The binder covers a largely hydrophobic surface of a type I restriction modification DNA specificity domain-containing protein. A loop near the target's N terminus, a tryptophan on a strand and nonpolar side chains from its helices form the patch, with acidic residues along one edge.

Target sequence: MQEKAKEPEIRFAGFTGAWEQRELGEISEIKTGPFGSSLHASDYVADGVPIITTEHFKFGSIEKNKYLIPMVSDTDHSRLIAYSLKTGDIVFSRVGSVDINALVEPESDGWLFSGRVLRVRSSEKYDSGFLHNLLETDDVRNDIRNRAVGQTMPSINTQILSATELTIPSSKREQQRIGNFFKG

Starting minibinder, 66 residues: MTPLEEFKEKLKKLQEKYPGKIYASVKHDEGKKVYTVDMSLAEDVSKKGKKELFNIFISFMRKLVQ

Structure prediction before any mutation:
């Protein structure tokens, strides 16, 4: 036994077992959007696939009206497919409001994210709704802000975001119970 | 002040801020130092109110794991 299992003193009924400390990078893949030379404003089209940046984060969600977002051609979308979002992804701003994030919902599935965005994709063992709520807590947001580089225009990268320490129920079922209750 | 008392105090202050919107009961889990909480929210509680409640809830969960 490496360490004692630790249980919270207060929890929802029907759950037992330890909560575990994990770094965000241990439970997820974190990816920066494409380099600036990969896509230019002149490549945008009037109707296509949206590519989001930080200004499209709306109170923990992504702007749902694609016509308010720059769009790329099907050709550019195919070329940049590695930067497509999936439902359950969590996106962060790399610069500025680096502690602000948004959950990718079905409406934004398949859209692209820009180089100003970091995409967090948790493994199937973890509930993304719970993780999104956890990442929006004051303690976690403060930790991210305190580790950001720069005072006037703070920035983070994959390494900084990966090192974010989280305390998480061992059971995905408990994560889901909590995440569903606080779904906003 | 115990963690449970601190939780109840913070919860009470939040309930006063959002009157009639946050309902909770805490029960002692027999034979353990674990308390179970049963919570419900009014349908019209704001996203901000939910986040404030979550901050209280998870902060005590995280503390007790330590």
């Amino acid at each position: 036994m490496q360490e004692k299992a630790k249980e919270p003193e207060i929890r929802f009924a029907g759950f037992t077992g330890a909560w575990e400390q994990r770094e965000l990078g241990e439970i997820s893949e974190i990816k920066t959007g494409p380099f600036g030379s990969s896509l230019h404003a002149s490549d945008y089209v009037a109707d296509g696939v949206p590519i989001i940046t930080t200004e499209h984060f709306k109170f923990g969600s992504i702007e749902k009206n694609k016509y308010l977002i720059p769009m790329v051609s099907d050709t550019d979308h195919s070329r940049l497919i590695a930067y497509s979002l999936k439902t359950g992804d969590i996106v962060f701003s790399r610069v500025g409001s680096v502690d602000i994030n948004a959950l990718v919902e079905p409406e934004s599935d398949g859209w692209l994210f820009s180089g100003r965005v970091l995409r967090v994709r948790s493994s199937e063992k973890y509930d993304s709704g719970f993780l999104h709520n956890l990442l929006e807590t004051d303690d976690v947001r403060n930790d991210i802000r305190n580790r950001a580089v720069g005072q006037t225009m703070p920035s983070i990268n994959t390494q900084i975001l990966s090192a974010t320490e989280l305390t998480i129920p061992s059971s995905k079922r408990e994560q889901q119970r909590i995440g569903n209750f606080f779904k906003g | 002040m115990t963690p449970l008392e601190e939780f109840k105090e913070k919860l009470k202050k939040l309930q006063e801020k959002y009157p009639g919107k946050i309902y909770a009961s805490v029960k002692h889990d027999e034979g353990k130092k674990v308390y179970t909480v049963d919570m419900s929210l009014a349908e019209d509680v704001s996203k901000k109110g939910k986040k404030e409640l979550f901050n209280i809830f998870i902060s005590f969960m995280r503390k007790l794991v330590q």

All structures and binding outcomes here come from computation, and none has been measured. At the start, the binder's second strand runs beside target residues E9 to A13, while its second helix lies across target W19, F130, L134 and F182. Each variant is built on the current lead, initially the starting design. Mutated residues always belong to the binder, and the partners they touch to the target.

We begin with M39→I in the second strand and I58→L in the second helix. M39 touches target F12 and F181, while I58 touches W19, F130 and L134. This variant is predicted to be a much weaker binder than the starting design. I39 loses F12, and L58 trades F130 for T137, suggesting that shape matters even among hydrophobic side chains.

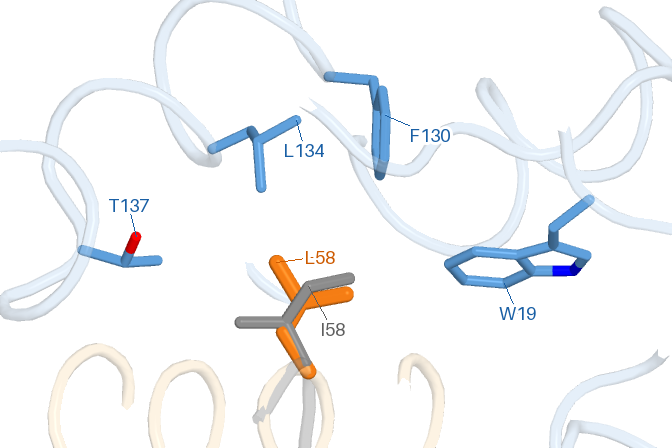
I58→L, with the old side chain gray, the new one orange, and target W19, F130, L134 and T137 blue. The close-ups each come from a single predicted structure, whose polar contacts are dashed; the text counts only contacts that most of the models share.

V37→I alters a strand residue lying against target I10 and F12, and K50→R a helix residue hydrogen-bonded to the K183 backbone. Predicted binding improves, making this the current lead. The binder shifts: I37 only grazes the loop, while R50 bonds to the F181 backbone and rests against F182 and K183. New hydrogen bonds from binder S59 and R62 may also contribute.

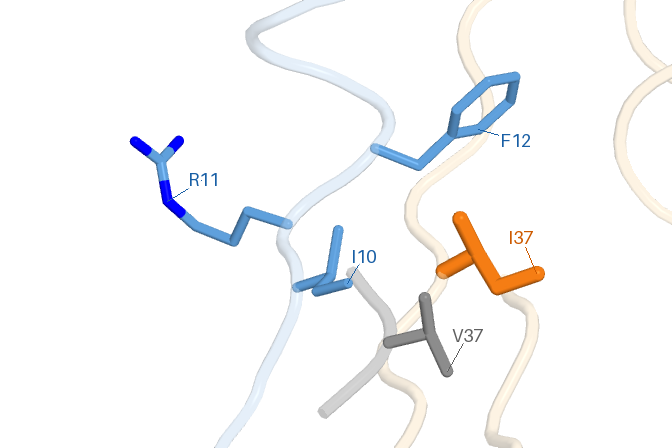
V37→I beside target I10, R11 and F12.

M39→Y and L41→F change strand residues touching target F181, while R62→D replaces a helix residue contacting D139, E165 and T167. For binding, the combination is predicted to be strongly detrimental. No reliable placement of the binder emerges, so crowding by the rings and repulsion between binder D62 and target D139 are only conjectures.

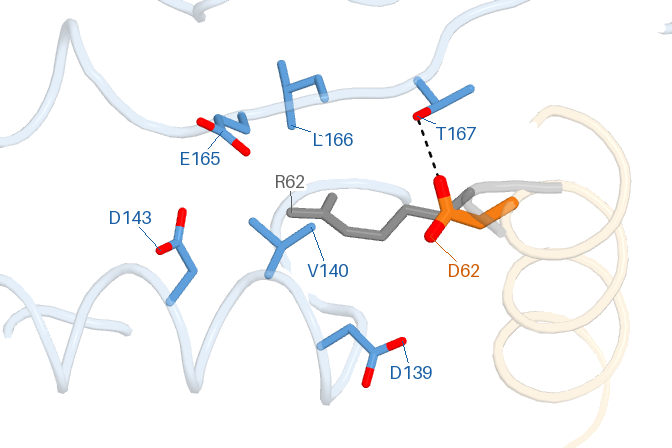
R62→D with target D139, V140, D143, E165, L166 and T167.

Now L41→F, beside target F181, joins the helix mutations F57→L and S59→H. F57 touches target F12, W19 and F182, and S59 hydrogen-bonds to D139. Affinity is estimated to be lower than that of the current lead. In a shifted pose, F41 adds F182 and H59 keeps the bond, but L57 misses W19. The smaller leucine may fill this aromatic region less well.

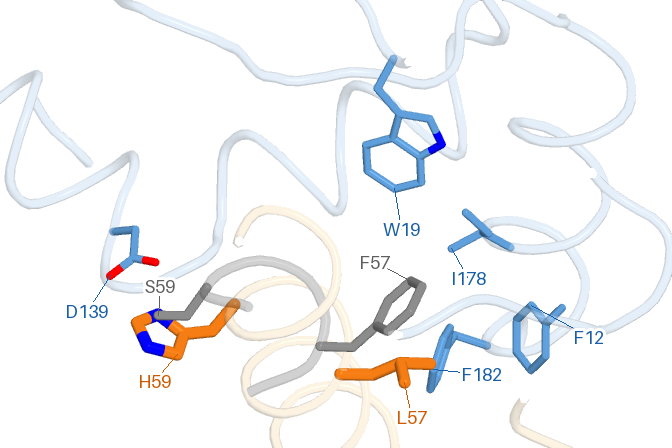
F57→L and S59→H with target F12, W19, D139, I178 and F182.

Consider S40→K in the strand, with N55→D and V65→A in the helix. S40 touches target P8, N55 touches T137 and D138, and V65 touches Q21 and T167. The variant is modelled as a roughly equally effective binder and is not retained. The pose moves, leaving K40 and A65 in faint contact. D55 still bonds to the D138 backbone, perhaps offsetting the nearby like charge.

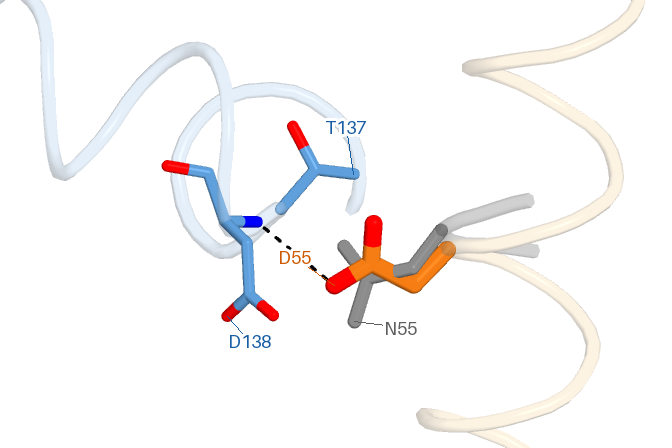
N55→D beside target T137 and D138.

L53→F, L64→R and V65→P all lie in the second helix. L53 touches target F182, L64 has no regular partner, and V65 meets Q21 and T167. Computed binding remains comparable, so the current lead stays. As the binder shifts, F53 adds F181, R64 makes a backbone bond with A5, and P65 disengages. Gains and losses plausibly cancel.

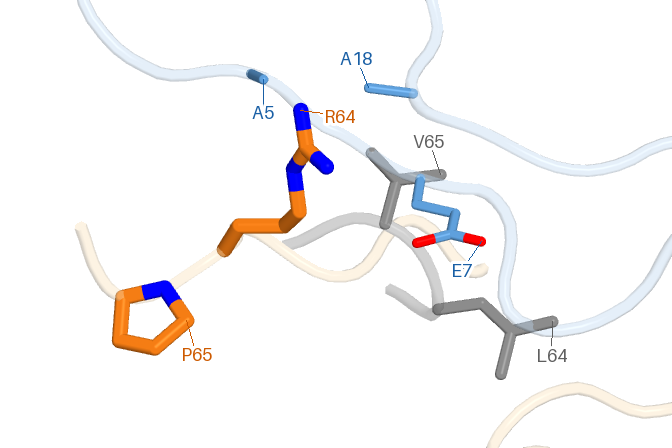
V65→P and L64→R near target A5, E7 and A18, with the old binder laid onto the new pose.

Y23→F in the first strand accompanies I58→M and L64→I. Y23 brushes target E7, L64 lacks a steady partner, and I58 now touches W19, L134 and T137. The set is predicted to be beneficial and is carried forward. M58 reaches W19 and F130, whereas F23 and I64 make little contact. Flexible methionine may fit between the rings better, though its effect is not isolated.

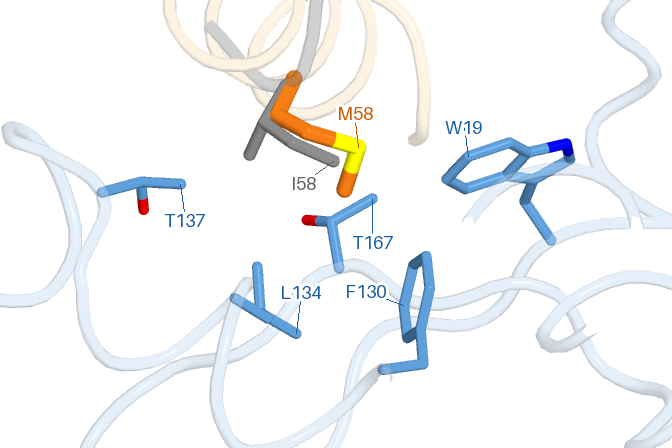
I58→M with target W19, F130, L134, T137 and T167.

Take F54→Y and M61→F in the helix, with terminal Q66→N. F54 sits among target F130, N133, L134, T137 and F182, M61 touches W19, and Q66 skims T16 and Q21. Estimated affinity falls below that of the current lead. F61 adds P8 and N66 bonds to Q21, but Y54 loses F130. Its hydroxyl may suit this mostly nonpolar pocket poorly.

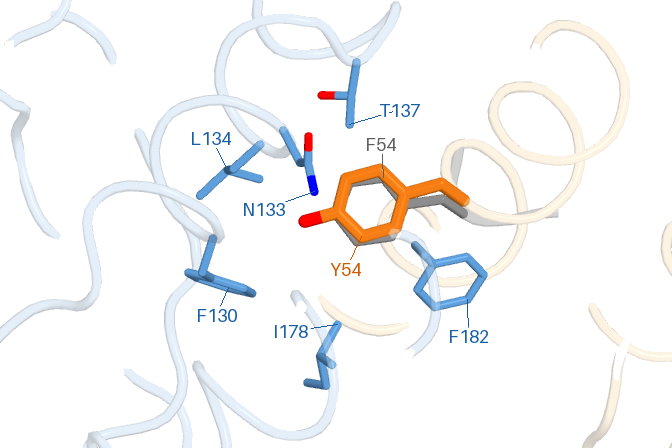
F54→Y among target F130, N133, L134, T137, I178 and F182.

In the strand, D38→Y replaces a salt-bridge partner of target R11, and S40→A a residue now touching E9. The variant is expected to bind about as well as the current lead, which stays. Both new side chains make only glancing contact, so the salt bridge appears dispensable.

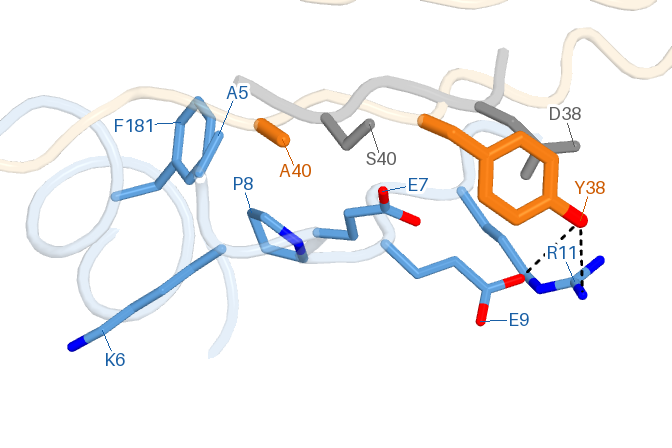
S40→A and D38→Y with target A5 through E9, R11 and F181.

M39→W changes a strand residue touching target I10, F12, F181 and F182, while F54→L replaces the ring beside F130 and L134. Modelled binding deteriorates. W39 retains only F12 and F181, and L54 loses F130 and L134. Poorer packing is a likely cause, but either mutation could account for it.

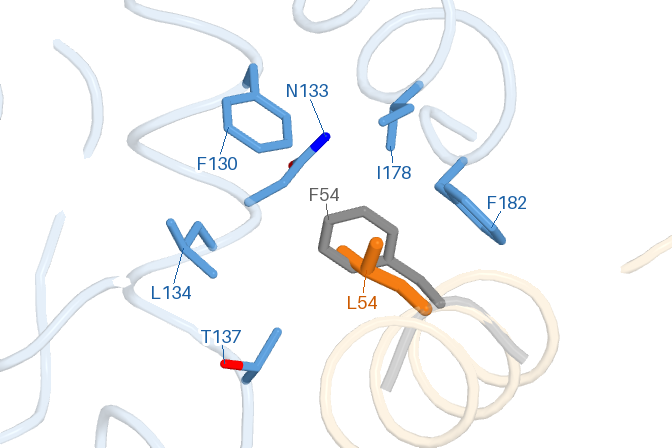
F54→L with target F130, N133, L134, T137, I178 and F182.

Next are Y35→A in a loop, and L53→A and F57→M in the helix. Y35 makes a backbone bond with target G14, L53 touches F182, and F57 touches F12, W19 and F182. Together they are predicted to be highly detrimental. The pose shifts, A35 bonds to E9 and R11, A53 keeps F182, and M57 loses W19. Reduced bulk may loosen the hydrophobic core, as binder F54 also loses target F130.

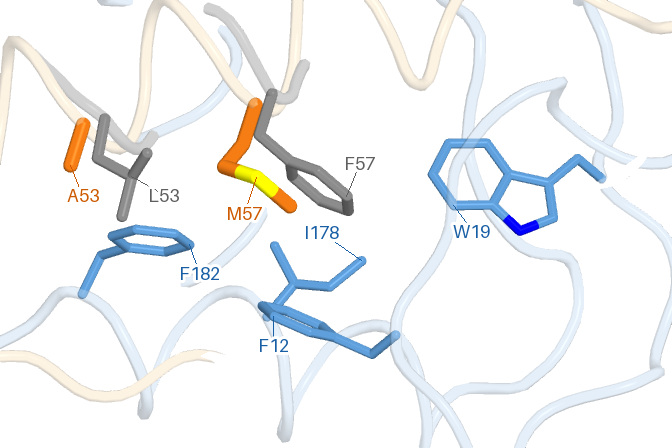
F57→M and L53→A with target F12, W19, I178 and F182.

Y35→R revisits the loop residue bonded to target G14, while R50→I replaces a helix residue contacting F181, F182 and G184. Affinity is estimated to be higher, and this variant becomes the current lead. R35 pairs its backbone with E9 and R11 and leans on I10, which binder L4 and V26 also reach. I50 rests on F182. Added nonpolar packing may explain the gain, since A35 made the same backbone bonds in a variant that fared poorly.

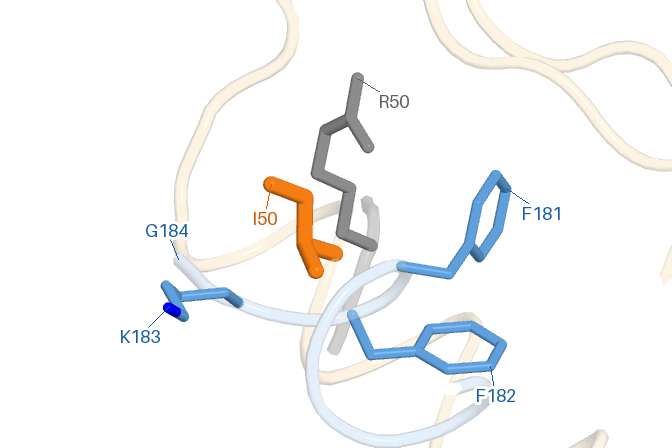
R50→I beside target F181, F182, K183 and G184.

V26→Q changes a first-strand contact with target I10, and L53→R a helix contact with F182. The result is predicted to be a far weaker binder. Q26 leaves I10, while R53 stays against F182. Losing a nonpolar contact and bringing charge into a hydrophobic patch could both be costly.

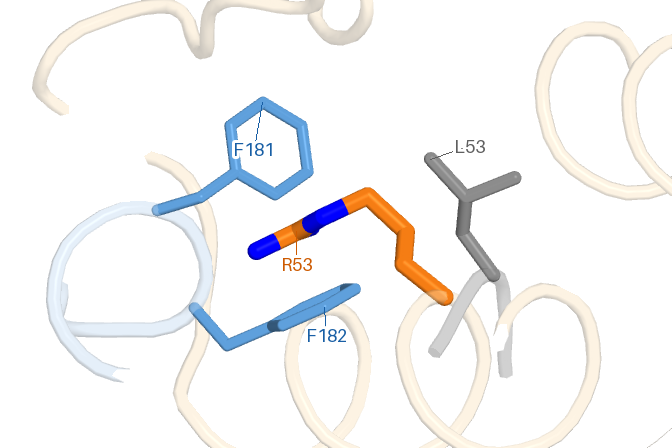
L53→R beside target F181 and F182.

R35→H, L41→K and M58→R alter residues lying against target I10, F181 and the W19–F130 pair, respectively. Computed binding deteriorates sharply. H35 keeps its backbone bonds but loses I10, and K41 bonds to the F181 backbone. R58 leaves the rings for L134, T137 and a salt bridge with D139. These polar gains probably cannot repay the lost packing.

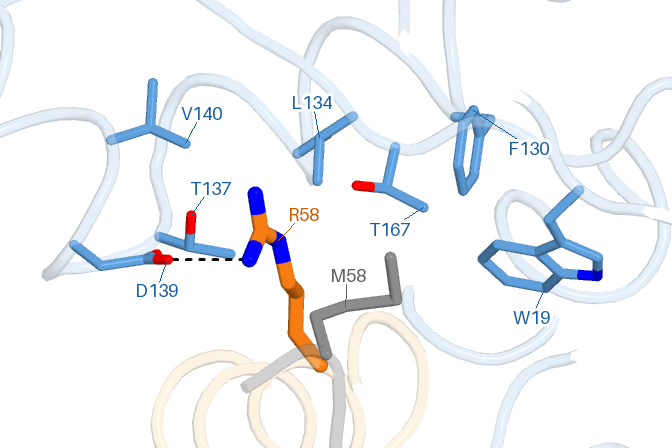
M58→R with target W19, F130, L134, T137, D139, V140 and T167.

F54→L returns in the pocket by target F130, now with F60→Y and I64→R, whose old helix side chains touch I10 and P8, respectively. The combination is predicted to be neutral and is not kept. L54 loses F130, L134 and I178, while Y60 bonds to the backbone of E9 and I10, and R64 to that of E7. Those bonds may compensate for a less filled pocket.

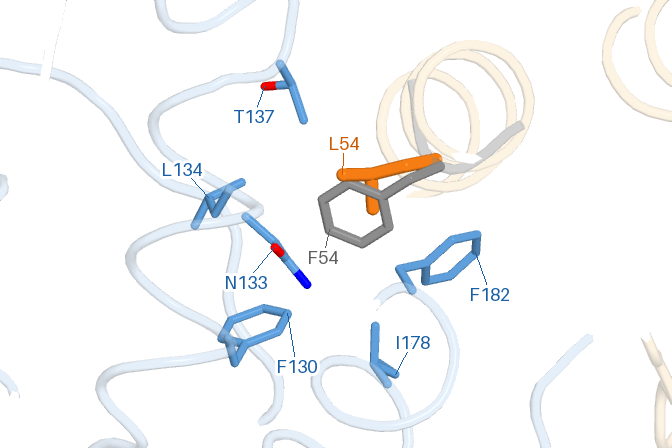
F54→L among target F130, N133, L134, T137, I178 and F182.

M39→V comes with K47→N and I50→L in the helix. M39 spans target F12, F181 and F182, K47 touches G184, and I50 touches F182. Estimated affinity is lower than that of the current lead. V39 loses F182 and N47 scarcely reaches G184, although L50 adds K183. Valine may be too short to bridge the rings.

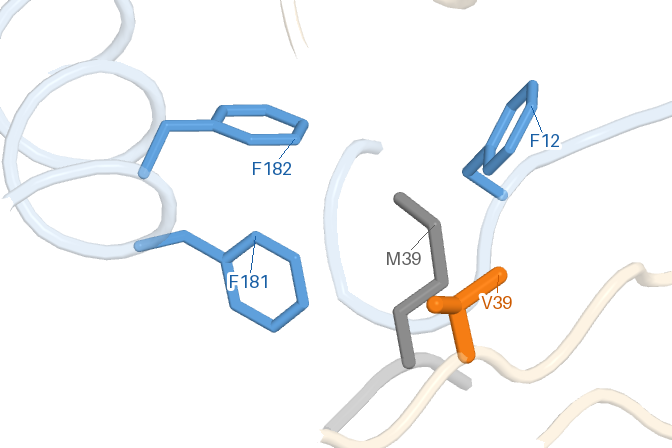
M39→V with target F12, F181 and F182.

L53→M and F60→M replace helix residues resting on target F182 and I10, respectively. This variant is modelled as a weaker binder. Both methionines keep those partners, and although binder V26 loses target I10, the contacts do not clearly explain the decline.

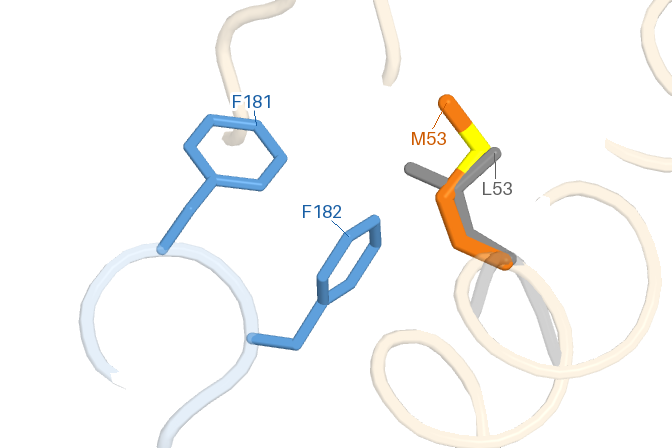
L53→M beside target F181 and F182.

The best design overall is the variant that introduced Y35→R and R50→I. Relative to the start, it carries Y23→F, Y35→R, V37→I, K50→I, I58→M and L64→I, and its predicted binding is far better.

Final sequence: MTPLEEFKEKLKKLQEKYPGKIFASVKHDEGKKVRTIDMSLAEDVSKKGIKELFNIFMSFMRKIVQ

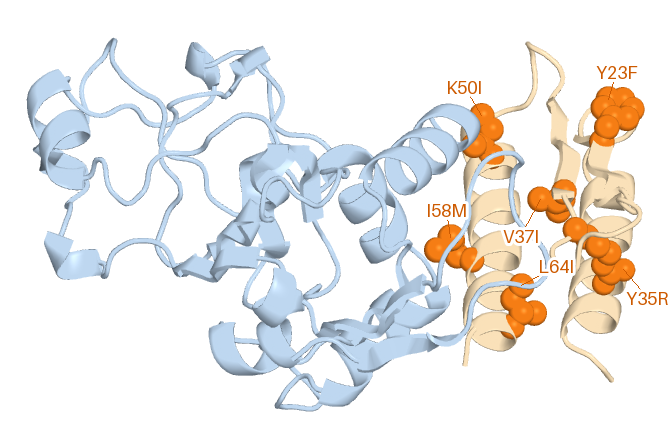
The final complex, with the target pale blue, the binder pale orange and side chains that differ from the start as orange spheres.

For this target, the predictions favor a closely fitted hydrophobic face on the binder's second helix: I50 and L53 against target F182, phenylalanine at 54 in the pocket by F130 and L134, phenylalanine at 57 by F12 and F182, and methionine at 58 reaching W19 and F130. On the second strand they favor flexible M39, since every variant replacing it fares worse, and nonpolar residues at 37 and 41. Along the target's N-terminal loop, they favor backbone pairing from binder positions 35 and 37 and nonpolar cover over target I10. Binder K51, N55 and R62 supply polar partners for the acidic edge, while positions 38, 40, 64 and 65 appear tolerant.

Because the mutations come in groups, preferences at single positions remain inferences. With that limit, the predictions argue against charge at binder positions 41, 53 and 58, an acid at 62, a polar residue at 26, smaller side chains at 57, and trading hydrophobic packing for a salt bridge.